# Side-chain changes in a minibinder against an Arthrobacter DUF7455 protein

Target, a DUF7455 domain-containing protein from Arthrobacter (possibly just one domain): MNTATETVTEAVISPRAALLNEHLKTQDAASPLNYTHDRCDRCGTAAAAKSWFTYSVGDIMLCGHHTLFHLDALLEQNPVSYWIEPEVLAPIKSVIVPKQDFTKGGDGLTDAS

Starting 65-residue minibinder: SSRAEIRKRLMKMEAFMAKILKKIKKLAKEVKKKGGGSEEIELLEALKDLYDILRRKYEKLRRQL

The two are predicted to dock like this:
Amino acid sequence: MNTATETVTEAVISPRAALLNEHLKTQDAASPLNYTHDRCDRCGTAAAAKSWFTYSVGDIMLCGHHTLFHLDALLEQNPVSYWIEPEVLAPIKSVIVPKQDFTKGGDGLTDAS
Amino acid sequence: SSRAEIRKRLMKMEAFMAKILKKIKKLAKEVKKKGGGSEEIELLEALKDLYDILRRKYEKLRRQL
């Protein structure tokens, strides 16, 4: 019965990073966004949306930059559902961006570098 | 979409936006009083932008009445 008494020396992952890691495991790998039509609600027509947040009152779509900038506020408002292009989250410490499935079509030769 | 459905959605948006505005006011007060760090200042700006995005969507929907 000698479980490690404490794991205080393990890497501490922020609650936000833990939430995002779990979300990335469960969100649909296929993007629901139409990159030709879906635009950033902050930039307007200048940038394609890279995230889609659904609330009871409506949807918000944002480019990668504004997704990162607004992320805490967006999550705090308890969206009904959301999808974020995983690479957008790469700058966030301790978020693990899944990358091995971008060649799921079976024809990609992608270096690990 | 009927005018009644549009009015119901507008009312829900008003309530949602009011909650965000309260958070903006509370956080702005805390930042002014305590001297906010970069995280609090960024959150405040993000909430203001979110409010503005929703306000524009609200006004667009209201024009359909």
């Amino acid at each position: 019965m000698n479980t490690a008494t404490e794991t205080v020396t393990e890497a501490v992952i922020s609650p936000r990073a833990a939430l995002l890691n779990e979300h990335l495991k469960t969100q649909d790998a296929a993007s629901p966004l139409n990159y030709t039509h879906d635009r950033c609600d902050r930039c307007g027509t200048a940038a394609a949306a890279k995230s889609w947040f659904t609330y009871s009152v409506g949807d918000i779509m944002l480019c990668g930059h504004h997704t990162l900038f607004h992320l805490d506020a967006l999550l705090e408002q308890n969206p009904v559902s959301y999808w974020i292009e995983p690479e957008v989250l790469a700058p966030i410490k301790s978020v693990i961006v899944p990358k091995q499935d971008f060649t799921k079509g079976g024809d990609g030769l992608t270096d690990a570098s | 979409s009927s005018r009644a459905e549009i009015r119901k959605r507008l009312m829900k948006m008003e309530a949602f936006m009011a909650k965000i505005l309260k958070k903006i006011k509370k956080l702005a007060k805390e930042v002014k009083k305590k001297g906010g760090g970069s995280e609090e200042i960024e959150l405040l700006e993000a909430l203001k932008d979110l409010y503005d995005i929703l306000r524009r969507k609200y006004e667009k929907l209201r024009r359909q009445l």

The site on the target combines helical residues (F69, H70, A73, L74, E76, Q77), strand residues (Y55, D59, I60, L62) and loop residues (D41, R42, S56, V57). Binder helix 1 runs past V57, Y55, Q77 and E76, while helix 2 covers F69, H70, A73, I60 and the charged pair D41 and R42.

All structures and binding effects here come from computer models, not measurements. Each design makes one change to the parent sequence, meaning the best binder up to that point, and is compared with it.

## Nonpolar contacts on both binder helices

The first design is F16L, in helix 1, where the phenylalanine rests against the target's Y55, V57 and Q77. This variant is predicted to bind far more weakly than the parent sequence. The model cannot place it with confidence, so any explanation is tentative, but leucine may be unable to cover the surface that a flat ring does.

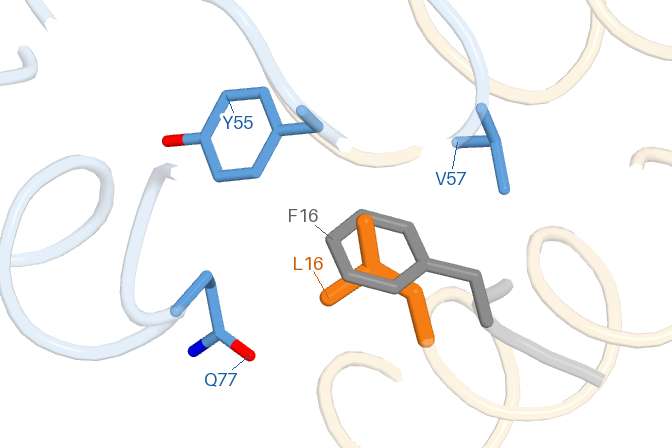
F16L beside the target's Y55, V57 and Q77, with the old side chain gray, the new one orange and target residues blue. Dashes in these pictures mark polar contacts in a single prediction; the discussion ignores those that don't recur across predictions.

L50N replaces a helix 2 leucine that sits against the target's A73. As far as predicted binding goes, the change is detrimental. No reliable pose emerges. A plausible reason is that a polar amide is costly to bury against an alanine methyl group.

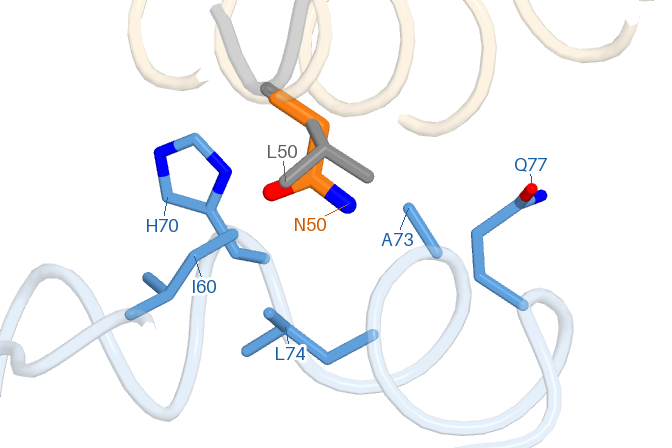
L50N with the target's I60, H70, A73, L74 and Q77.

I20V shortens the helix 1 isoleucine that leans on the target's Q77. The modeling suggests that this loosens binding. The binder's placement becomes uncertain, perhaps because valine falls short of Q77.

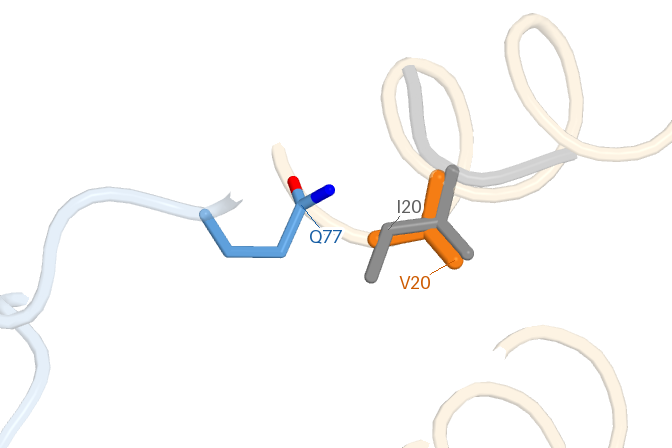
I20V beside the target's Q77.

A46V enlarges a helix 2 alanine that lies against the target's F69 and H70, with a backbone hydrogen bond to H70. If tested, it is expected to come out behind the parent sequence. Again there is no dependable pose; a branched side chain may not fit where the backbone comes so close to the target.

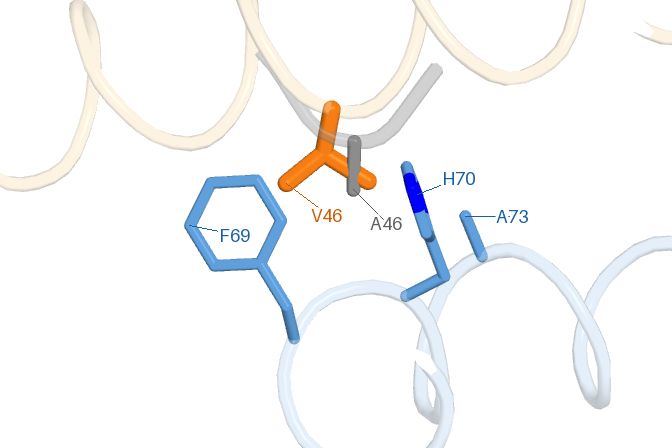
A46V with the target's F69, H70 and A73.

I20L returns to the isoleucine touching the target's Q77. With this change, the binder is expected to bind about as tightly as before. Leucine keeps the contact, so size seems to matter more here than branching. The starting binder remains the parent sequence.

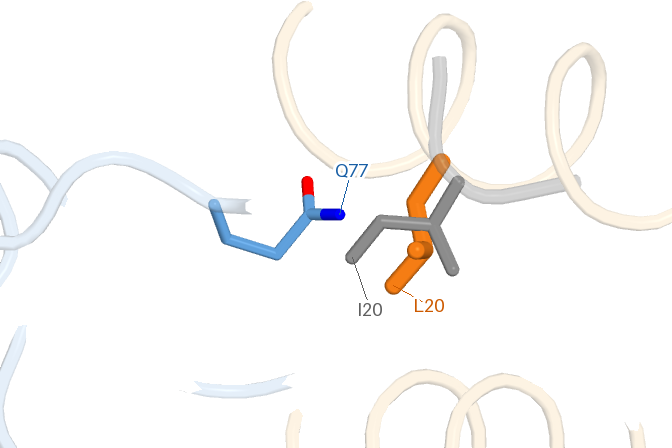
I20L beside the target's Q77.

## Around the target's V57, F69 and E76

R9H changes a helix 1 arginine that hydrogen-bonds to the backbone of the target's V57. In the models, it appears to boost binding. Histidine keeps that bond and also settles against V57, so its compact ring probably supplies packing that the flexible arginine does not. R9H joins the parent sequence.

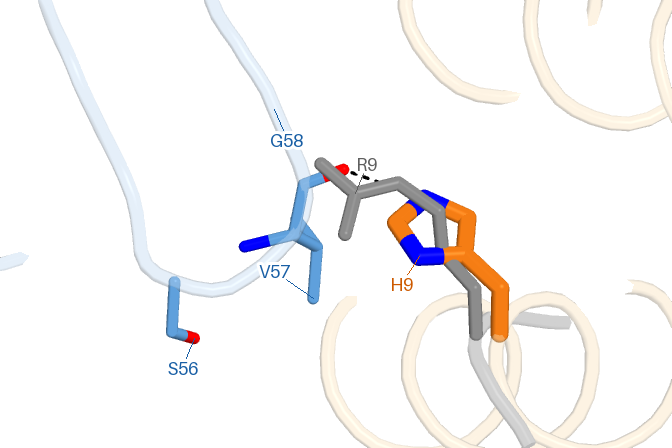
R9H with the target's S56, V57 and G58.

E42H replaces a helix 2 glutamate that only grazes the target's F69. This variant is predicted to show stronger binding than the parent sequence. The histidine lies against F69 and hydrogen-bonds to its backbone, likely turning a nearly idle position into a useful one. This change is carried forward too.

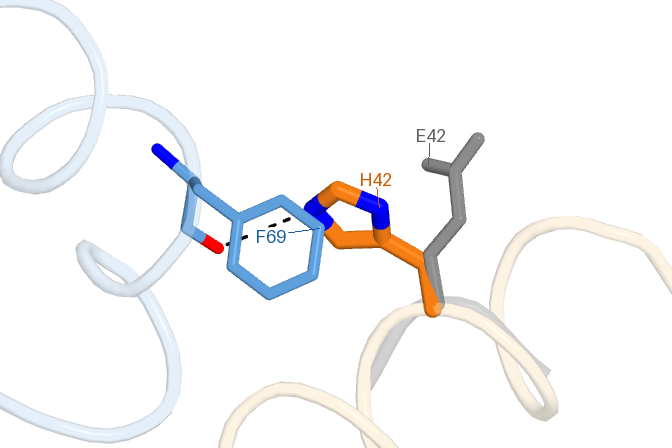
E42H beside the target's F69.

K23F alters a helix 1 lysine that forms a salt bridge with the target's E76 in the starting model, but only brushes E76 and Q77 in the current parent sequence. For predicted binding, the change is strongly detrimental. Phenylalanine does contact E76, but a nonpolar ring is probably a poor neighbor for a carboxylate. Losing such faint lysine contacts does not by itself explain so large a drop.

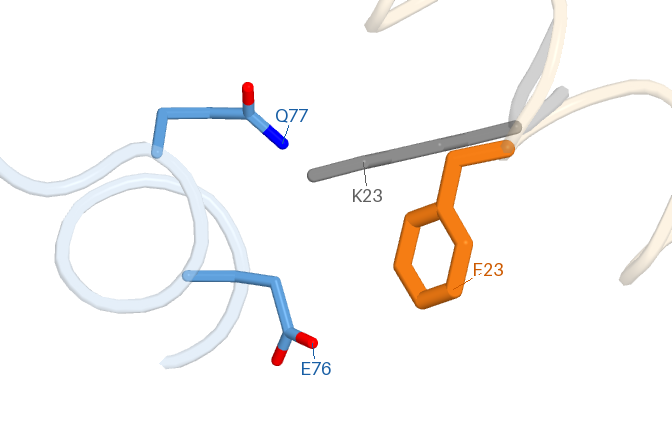
K23F with the target's E76 and Q77.

H42L swaps out the new binder histidine, which touches the target's F69 and bonds to its backbone. The modeled complex suggests that this loosens binding. Leucine hardly reaches F69 and its side chain cannot hydrogen-bond, so hydrophobicity alone seems insufficient. H42 stays.

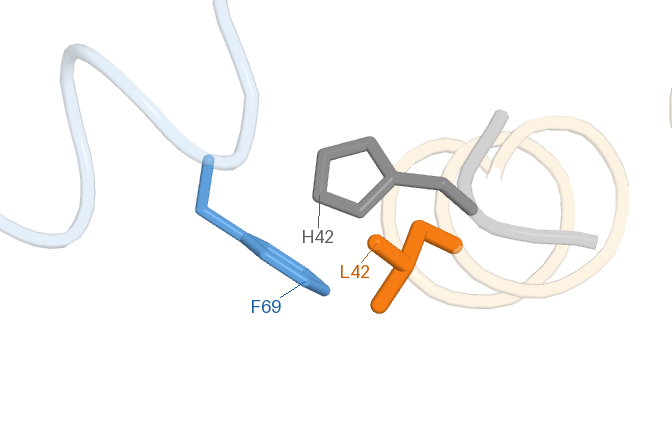
H42L beside the target's F69.

## The target's loops and strands

D49R reverses the charge of a helix 2 aspartate that contacts the target's R42 and H70 and forms a salt bridge with R42. In a test, it is predicted to fall behind the parent sequence. The arginine lies against R42, F69 and H70, but puts a positive charge beside R42, and binder A46 loses its packing against H70. Trading attraction for repulsion is the likely cost.

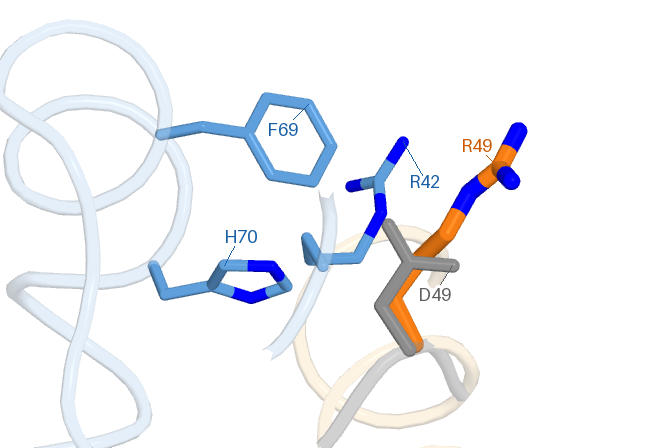
D49R with the target's R42, F69 and H70.

L54E replaces a helix 2 leucine that rests on the target's I60. With this change, the binder is expected to bind much less tightly. Glutamate scarcely meets I60, and binder E45 comes away from the target's F69. Binder K12 and K23 gain contacts, but these apparently cannot make up for exchanging a hydrophobic contact for a charge.

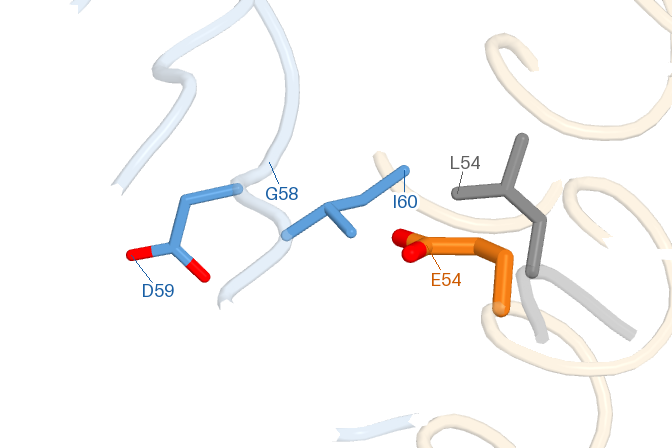
L54E with the target's G58, D59 and I60.

H9D changes the binder histidine that lies against the target's V57 and bonds to its backbone. According to the models, it severely compromises binding. Aspartate makes no lasting contact with the target. Unlike arginine and histidine, it has no side-chain hydrogen bond donor, which may be what the V57 backbone needs. H9 stays.

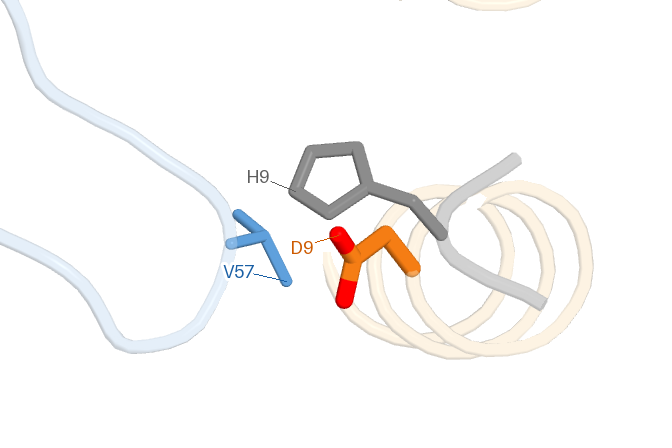
H9D beside the target's V57.

## The target's helical surface

A46N revisits the binder alanine tucked against the target's F69 and H70. This variant is expected to show far weaker binding than the parent sequence. The model finds no convincing pose. As with valine, crowding is a reasonable guess.

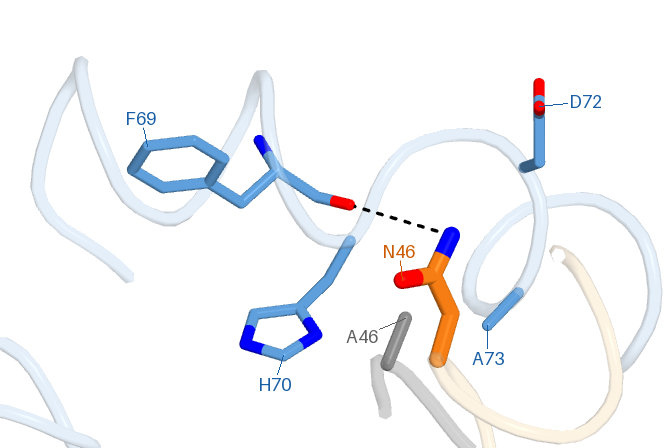
A46N with the target's F69, H70, D72 and A73.

A46S adds a hydroxyl to that same alanine beside F69 and H70. As far as predicted binding goes, it is beneficial. Serine hydrogen-bonds to the F69 backbone and to H70, while still packing against H70. It seems small enough to fit where valine and asparagine may not, yet polar enough to use the nearby partners. A46S enters the parent sequence.

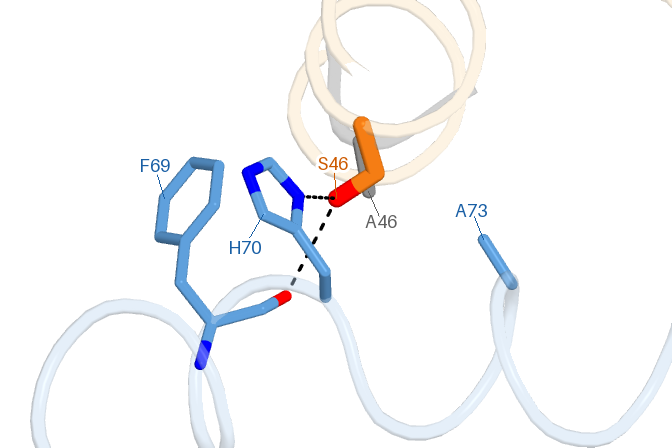
A46S with the target's F69, H70 and A73.

L43H replaces a helix 2 leucine in contact with the target's A73. The modeled complex suggests that this tightens binding. Histidine preserves the A73 contact and adds a hydrogen bond to the target's E76, probably suiting a spot where nonpolar and acidic surfaces meet. The change is kept.

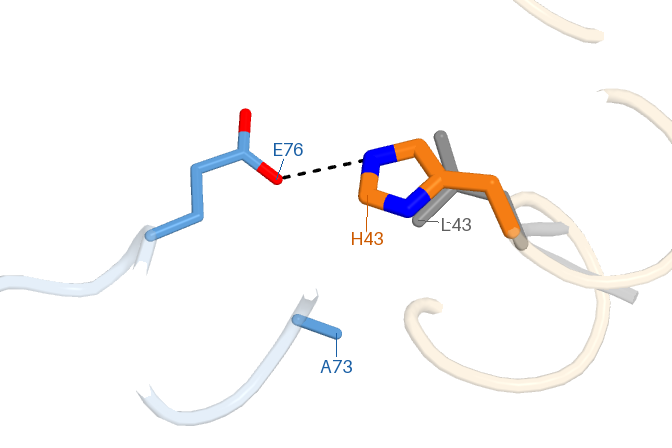
L43H with the target's A73 and E76.

## The target's Y55 and R42 patches

F16W enlarges the binder ring that now rests on the target's Y55 and V57. If tested, it is expected to trail the parent sequence. Tryptophan keeps these contacts and hydrogen-bonds to Q77. Some contacts appear elsewhere, but binder K23 loses its bond to Q77, H43 its packing on A73, and S46 its bond to the F69 backbone. The larger ring may shift the whole binder, which would make phenylalanine the best size of those tried.

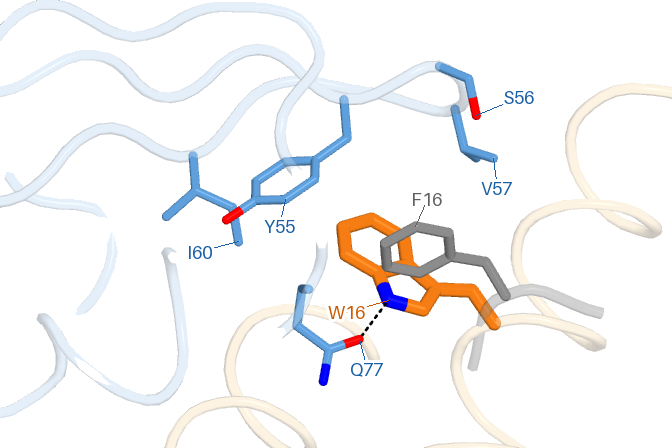
F16W with the target's Y55, S56, V57, I60 and Q77.

D49Y replaces the binder aspartate that lies against the target's R42 and H70, with a salt bridge to R42 and now a hydrogen bond to H70. With this change, the binder is expected to bind less tightly. Tyrosine spreads over R42, L62, H66 and H70 and hydrogen-bonds to H66, but gives up the aspartate's polar interactions, and binder H43 leaves A73. Although binder D52 now pairs with the target's R42, binder R56 brings a like charge close. As with D49R, broader contact seems a poor substitute for a well-placed negative charge.

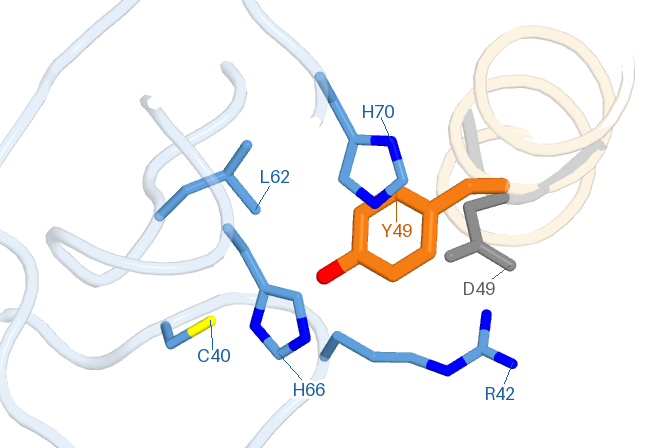
D49Y with the target's C40, R42, L62, H66 and H70.

## What this target wants from a binder

The best design overall carries R9H, E42H, L43H and A46S. It has a confidently modeled interface and is predicted to bind far better than the starting binder.

Its sequence is: SSRAEIRKHLMKMEAFMAKILKKIKKLAKEVKKKGGGSEEIHHLESLKDLYDILRRKYEKLRRQL

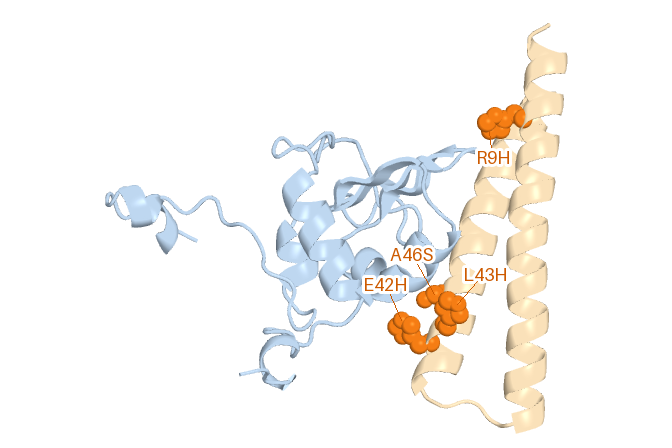
The whole final complex, with the target pale blue, the binder pale orange and side chains that differ from the start as orange spheres.

On binder helix 1, the predictions favor phenylalanine at 16 against the target's Y55 and V57, isoleucine or leucine at 20 against Q77, and lysine at 23 near E76 and Q77. On helix 2, they favor leucines at 50 and 54, covering A73, L74 and I60, and aspartate at 49 opposite the target's R42. Binder M13, E45, I53 and K57 also make contacts, but their preferences are untested.

The predicted gains all come from side chains that pack and hydrogen-bond at once: histidine at 9 for the target's V57, at 42 for F69 and at 43 for A73 and E76, plus a small serine at 46 for F69 and H70.

The models argue against larger side chains at binder position 46, a shorter one at 20, and either leucine or tryptophan at 16. They also disfavor polar replacements at 50 and 54, aspartate at 9, purely nonpolar side chains at 23 and 42, and losing the negative charge at 49. A new contact tends to help when it leaves the existing interactions intact.